Interviewer: The target is bacterial L-rhamnose mutarotase: MKQAFVMQLKPGCEAQYRQRHDEIWPDLVVLLKDYGIADYHIYLQPQTLQLFAHCSVPDNFDGAALKQEAVMQRWWHSMSPLMATLPGSHEPLSIPLQPMFCLE

The starting nanobody, numbered sequentially along its chain, is: QVQLVESGGGLVQAGDSLRLSCAASGRTFDLLWMGWFRQAPGKERERVASIFISLQYADYADSVKGRFTISRDNAKRTLYLQMNTLKPEDTAVYYCAAEDYSSNTYWGQGTQVTVSS

The predicted pose of the binder on its target:
């Protein structure tokens, strides 16, 4: 099952955002793969600083449980100065996108 | 750099409506989001609703979805919270808040909303 969403980077944070993902924590990679996340790509629109992301998740994907994982929360906390978060939270603002077309 | 002044609070009865306003002044063109928080006596401050301004995206706490509507008049630099079907548990001090793109957060002084049974 495909998921797609939009996040928002803060100005001046492009290089650091890229570097943090180049140096992504091994424990986070293991966690995401254990939840079945695959084909995870993030793209930057460099003028608006929108981050467009998509991935594949299994039919039994438990996103609510993933959000409660300590590694996930520590990663979000570390990334929160670089990007928009839900007010009062470290969770990134993540606007789900509606699927419009799939060519198989 | 941003000053926020709330108004519109008061005493109402359960089932009534009330509209809060937040006038923003200063450097308001650089805001990432504006929103409303509330704090009831003996409770922690909680998010009520927010608008991410460029994204034109509004987010609501579950407890107010369907009853409260957040909106912003860009020309007047004013944020509104329309509160319908008020309940006694909505009784709180309501704070206007905002964050700019440099991660500075701004708070208003608060306005009291009291909902009697």
């Amino acid at each position: 099952m495909k998921q797609a969403f939009v996040m928002q980077l803060k100005p001046g944070c492009e290089a650091q955002y890229r570097q943090r993902h180049d140096e992504i924590w091994p424990d986070l990679v293991v966690l995401l793969k254990d939840y079945g996340i695959a084909d995870y790509h993030i793209y930057l629109q460099p003028q608006t600083l929108q981050l467009f992301a998509h991935c594949s998740v299994p039919d039994n994907f438990d996103g609510a449980a993933l959000k409660q994982e300590a590694v996930m929360q520590r990663w979000w906390h570390s990334m929160s100065p670089l990007m928009a978060t839900l007010p009062g939270s470290h969770e990134p603002l993540s606007i789900p996108l509606q699927p419009m077309f799939c060519l198989e | 750099q941003v000053q926020l002044v709330e108004s519109g609070g008061g005493l109402v009865q359960a089932g009534d409506s009330l509209r809060l306003s937040c006038a923003a002044s200063g450097r308001t063109f650089d805001l990432l989001w504006m929103g409303w928080f509330r704090q009831a006596p003996g409770k922690e401050r909680e998010r009520v609703a927010s608008i991410f301004i460029s994204l034109q995206y509004a987010d609501y706490a579950d407890s107010v979805k369907g009853r409260f509507t957040i909106s912003r008049d860009n020309a007047k630099r004013t944020l509104y919270l329309q509160m319908n079907t008020l309940k006694p548990e909505d009784t709180a001090v309501y704070y206007c808040a905002a964050e700019d793109y440099s991660s500075n957060t701004y708070w208003g002084q608060g306005t009291q909303v009291t909902v009697s049974s």

Designer: All structures and binding changes here are computed predictions, not measurements.

Interviewer: What does the binder mutant Leu32Pro/Tyr57Arg, in CDR1 and CDR2, do?

Designer: It is predicted to be strongly deleterious. Originally, Leu32 rests on target Ala84 and Tyr57 covers target Leu93 and Ile95, but the mutant cannot be placed reliably. Proline may distort the loop, or arginine may suit the hydrophobic patch poorly. The starting design remains the template, meaning the best so far.

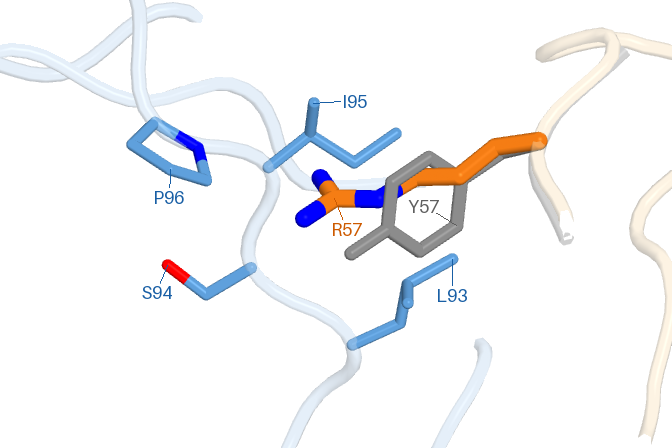
Tyr57Arg is overlaid on the earlier pose, with the old side chain gray, the new one orange, and target Leu93, Ser94, Ile95 and Pro96 blue. These views use one predicted model apiece and draw its polar contacts as dashes; the text follows the consensus of the predictions, so the two can differ.

Interviewer: How about Phe29Asp/Ser103Asn, in CDR1 and CDR3?

Designer: The pair is predicted to strengthen binding and becomes the template. Asn103 keeps serine's hydrogen bond to target Lys10 and adds another to the backbone of target Pro81, plausibly through its longer reach. Position 29 has no stable contact either way, and binder Leu55 leaves target Ile95. Neither swap can take sole credit.

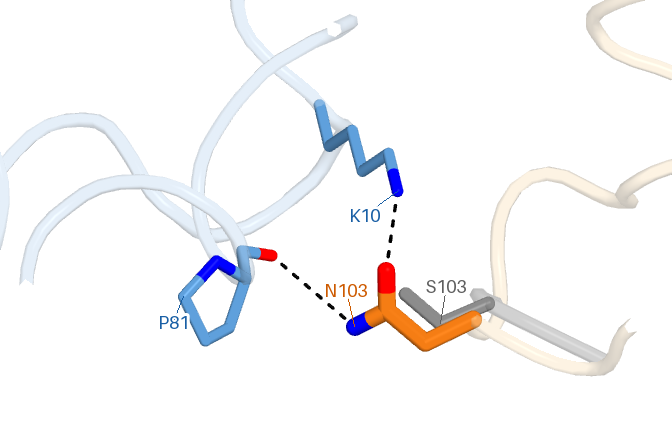
Ser103Asn is shown with target Lys10 and Pro81.

Interviewer: And Ser54Gln/Asn103Ser, a CDR2 swap with a reversion?

Designer: It is predicted to be neutral, so the template stays. Neither residue at 54 engages the target steadily. Ser103 holds target Lys10 but loses the bond to Pro81, which suggests that bond is dispensable, unless glutamine compensates.

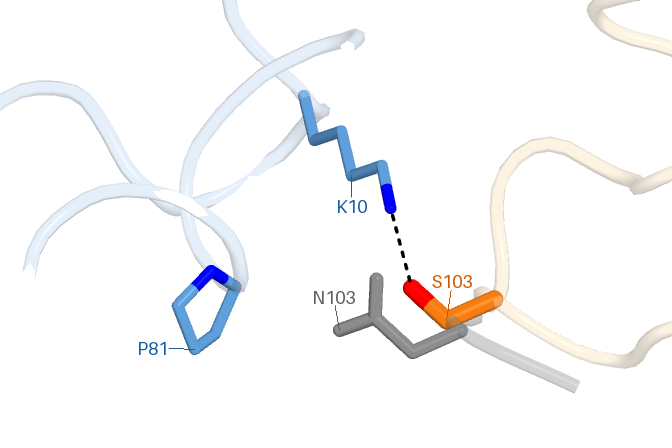
Asn103Ser appears beside target Lys10 and Pro81.

Interviewer: What happens with Tyr101Leu in CDR3?

Designer: By the model, this mutant is less likely to bind. Leucine still meets target Pro11, and binder Phe52 gains target Ala84. Aromatic rings often stack well against proline, so leucine may make a poorer version of tyrosine's contact.

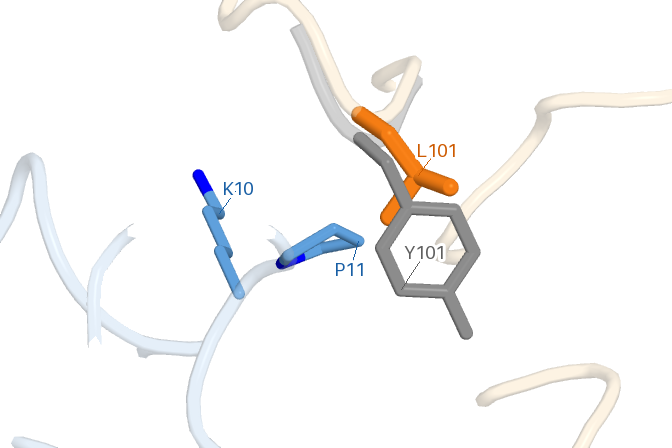
Tyr101Leu is shown with target Lys10 and Pro11.

Interviewer: What about Ala58Ile in CDR2?

Designer: That swap is predicted to be beneficial and joins the template. Neither residue touches the target consistently, so contacts do not explain the gain. Isoleucine might steady the segment carrying binder Tyr57.

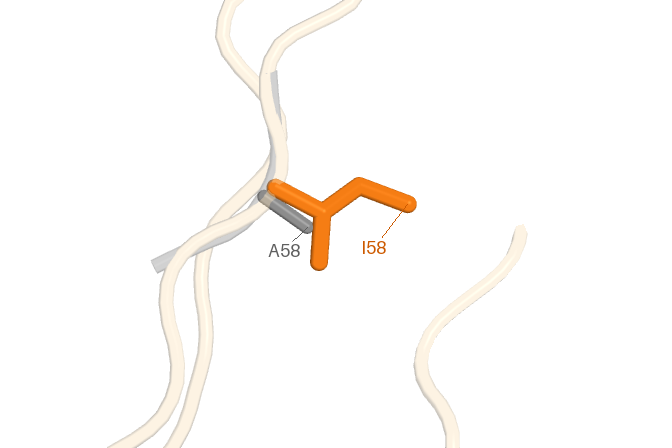
Ala58Ile is shown with no target residue close enough to draw.

Interviewer: And Met34Ile/Ser54Lys, in CDR1 and CDR2?

Designer: Together they are predicted to be helpful, and both are carried forward. Neither position has a lasting target contact before or after, while the binder's framework Arg47 loses target Pro87. The cause may be indirect and cannot be assigned to either swap.

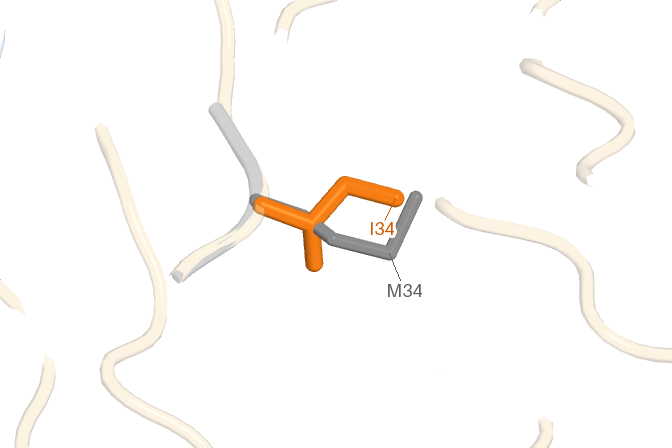
Met34Ile is shown with no target residue close enough to draw.

Interviewer: How does Tyr101Asp fare?

Designer: It is predicted to weaken binding greatly. Aspartate still touches target Pro11, but a small charged group probably replaces a ring poorly there. Binder Leu32 also shifts from target Ala84 to Lys10. Binder Arg47 and Leu55 regain target Pro87 and Ile95, respectively, without rescuing the mutant.

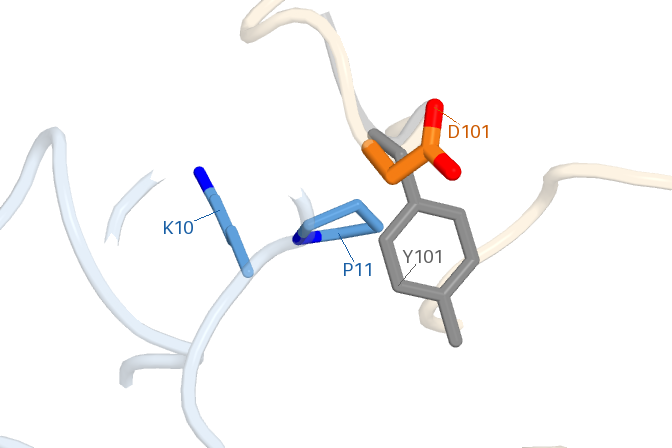
Tyr101Asp appears beside target Lys10 and Pro11.

Interviewer: What comes of Leu32Phe/Tyr101Leu?

Designer: The model makes it much less likely to bind. The larger Phe32 retains target Ala84 and reaches Gln8, but position 101 loses its hold on target Pro11. Tyr101Leu is already unfavorable alone, and the extra bulk at 32 may compound that.

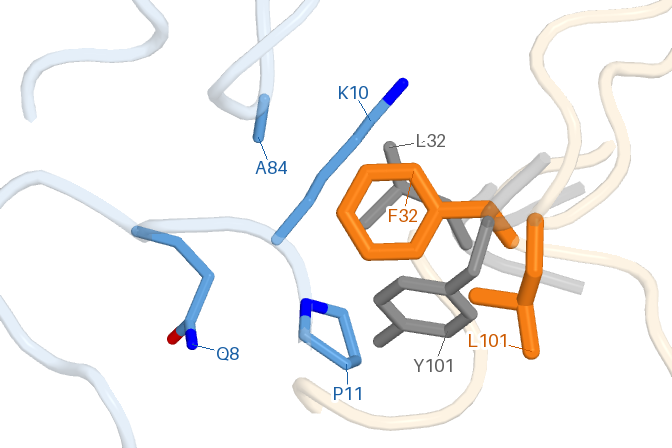
Leu32Phe/Tyr101Leu is shown with target Gln8, Lys10, Pro11 and Ala84.

Interviewer: And Phe52Val in CDR2?

Designer: It is predicted to be very harmful. Phe52 spans target Pro87 and Leu93, and with valine no dependable binding arrangement emerges. Valine is hydrophobic too, but probably too short to bridge them.

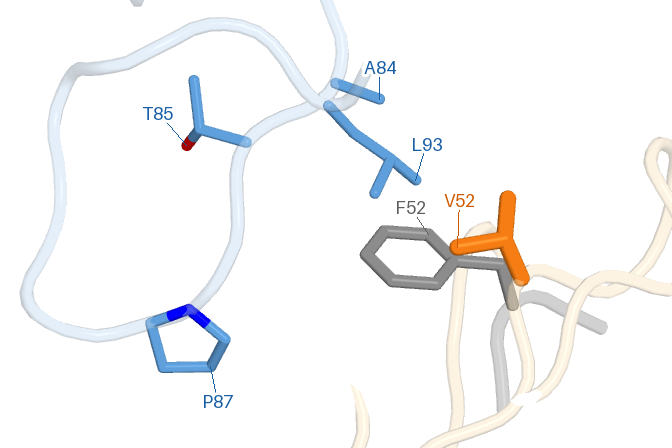
Phe52Val is shown with target Ala84, Thr85, Pro87 and Leu93.

Interviewer: What does Ser50Tyr, also in CDR2, do?

Designer: Predicted binding weakens sharply. Serine only grazes target Pro87, whereas tyrosine presses against it. Binder Arg47 also contacts that proline and hydrogen-bonds to its backbone. The added contacts do not explain the loss, though a large ring may crowd this spot.

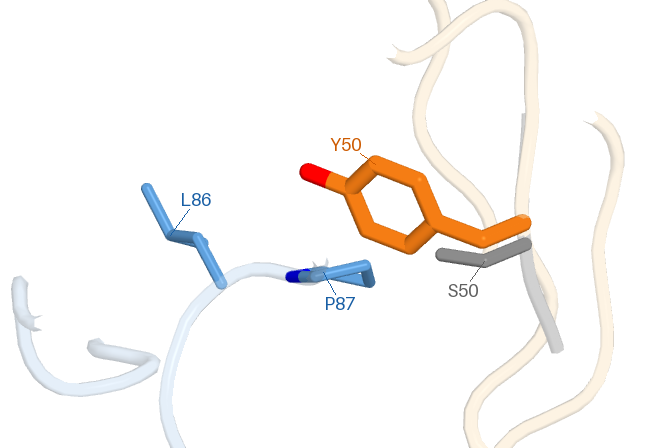
Ser50Tyr appears beside target Leu86 and Pro87.

Interviewer: How about Trp33Tyr in CDR1?

Designer: This swap is predicted to be harmless, with no clear gain, so the template keeps tryptophan. Both rings lie against target Pro87, suggesting that the smaller aromatic face is enough.

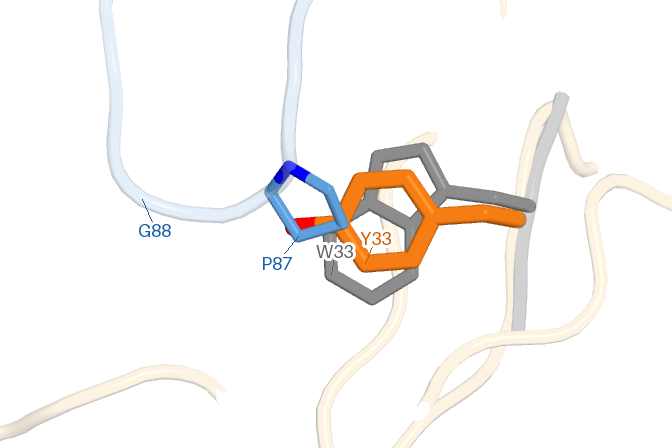
Trp33Tyr is shown with target Pro87 and Gly88.

Interviewer: And Ser50Phe?

Designer: It is predicted to be deleterious, though less so than tyrosine. Phenylalanine turns serine's glancing touch on target Pro87 into full contact, and binder Arg47 again meets that proline. Both rings may be too bulky, with tyrosine's hydroxyl perhaps harder still to accommodate.

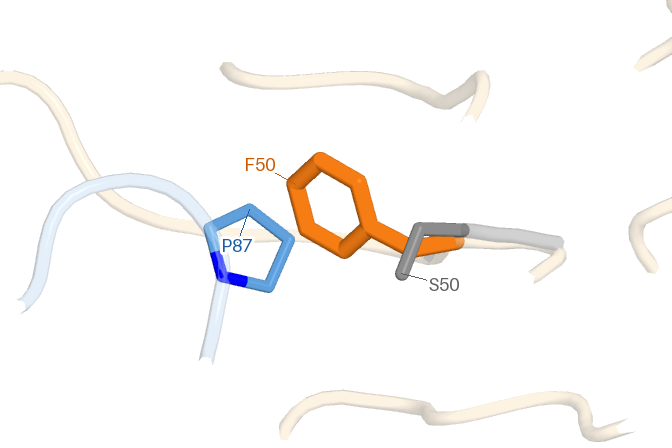
Ser50Phe appears beside target Pro87.

Interviewer: What happens with Leu55His/Tyr57Ile in CDR2?

Designer: This mutant is far less likely to bind, by the model. In the template, Leu55 now sits against target Gln8 and Tyr57 against target Leu93 and Ile95. The mutant's placement is uncertain. Added polarity at 55, the missing ring at 57, or both could be responsible.

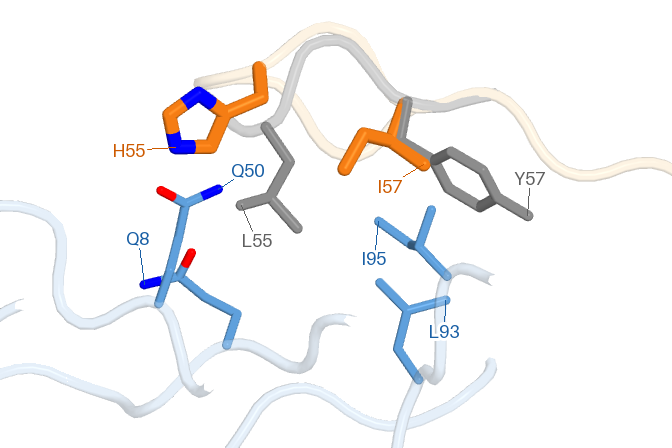
Leu55His/Tyr57Ile is overlaid on the earlier pose with target Gln8, Gln50, Leu93 and Ile95.

Interviewer: And Asp100Pro/Tyr101Arg in CDR3?

Designer: The pair is predicted to be highly deleterious. Proline loses aspartate's faint contact with target Lys10, and arginine only brushes target Pro11. Binder Glu99 also loses its salt bridge to target Lys10, Asn103 its bond to target Pro81, and Leu32 its contact with target Ala84. Such widespread losses suggest a shifted loop, which either swap might cause.

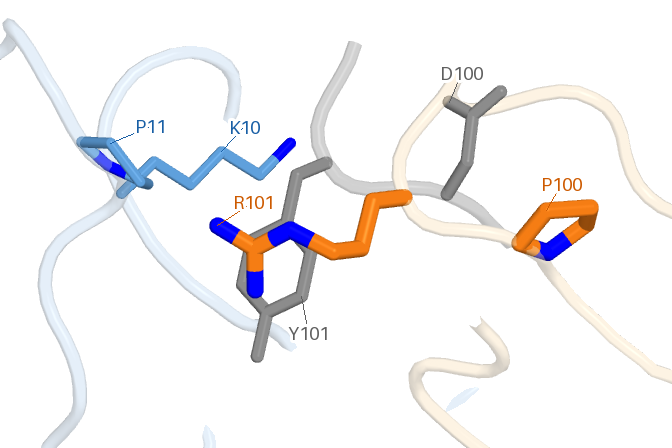
Asp100Pro/Tyr101Arg is shown with target Lys10 and Pro11.

Interviewer: What about Tyr57Ile/Tyr101Ile?

Designer: Much weaker binding is predicted. Tyr57 normally covers target Leu93 and Ile95, and Tyr101 target Pro11. With both replaced, the model finds no convincing fit. Hydrophobic character alone seems insufficient at one or both positions.

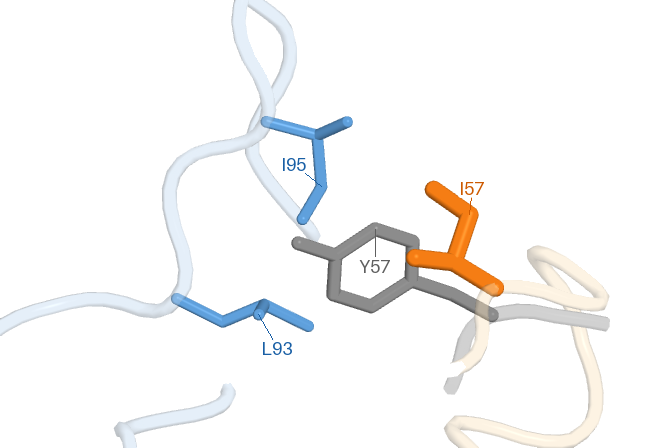
Tyr57Ile appears beside target Leu93 and Ile95.

Interviewer: How does Tyr57Arg fare alone?

Designer: It is predicted to be severely harmful. Without tyrosine against target Leu93 and Ile95, the binder again has no trustworthy placement, even with Leu32 intact. A flexible, charged side chain is probably a poor partner for those nonpolar residues.

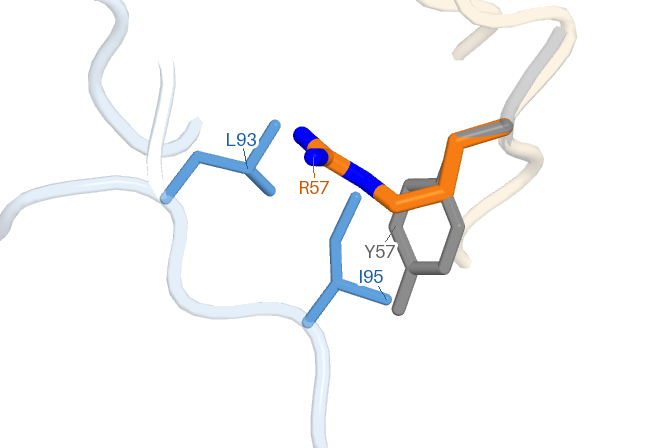
Tyr57Arg is overlaid on the earlier pose with target Leu93 and Ile95.

Interviewer: And Tyr57Asn?

Designer: That is predicted to weaken binding greatly. Asparagine keeps target Ile95 but loses Leu93, while binder Arg47 regains target Pro87. The short polar side chain apparently cannot cover the patch as tyrosine does.

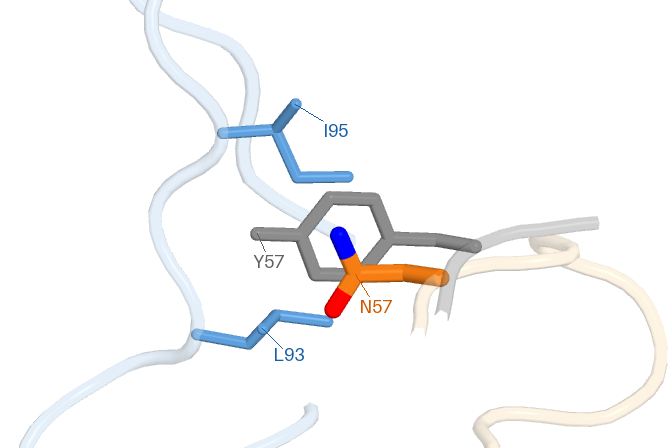
Tyr57Asn is shown with target Leu93 and Ile95.

Interviewer: Which design is best overall?

Designer: The template carrying Phe29Asp/Met34Ile/Ser54Lys/Ala58Ile/Ser103Asn. It is far more likely to bind than the start, by the model, and its interface is confidently predicted.

Its sequence is: QVQLVESGGGLVQAGDSLRLSCAASGRTDDLLWIGWFRQAPGKERERVASIFIKLQYIDYADSVKGRFTISRDNAKRTLYLQMNTLKPEDTAVYYCAAEDYSNNTYWGQGTQVTVSS

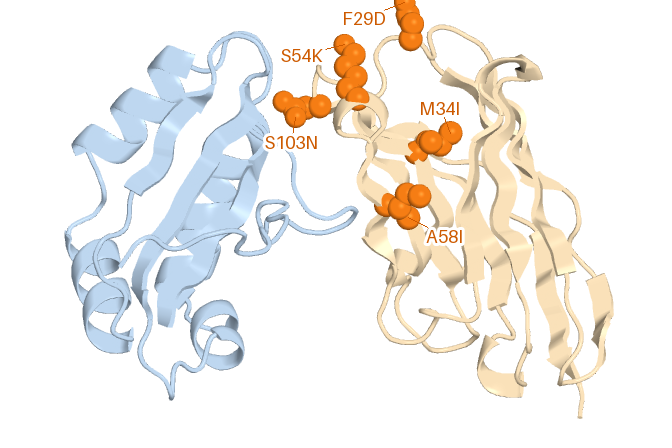
The final complex shows the target in pale blue and the binder in pale orange, with side chains that differ from the start as orange spheres.

Interviewer: What does this target want from a binder?

Designer: The predictions favor aromatic faces against its prolines and nonpolar patches. Binder Phe52 spans target Pro87 and Leu93, Tyr57 covers target Leu93 and Ile95, and Tyr101 meets target Pro11. Either tryptophan or tyrosine at 33 suits target Pro87, which framework Phe37 also touches.

Around those rings, the favored binder keeps Leu32 on target Ala84 and Leu55 on target Gln8. It meets target Lys10 with acidic Glu99 and a hydrogen-bonding asparagine at 103, where serine may also serve. Away from the direct contacts, the predictions favor Ile58, and Ile34 with Lys54 as a pair.

They disfavor bulky rings at 50 and the nonaromatic replacements tried at 52, 57 and 101, even when new contacts appear elsewhere.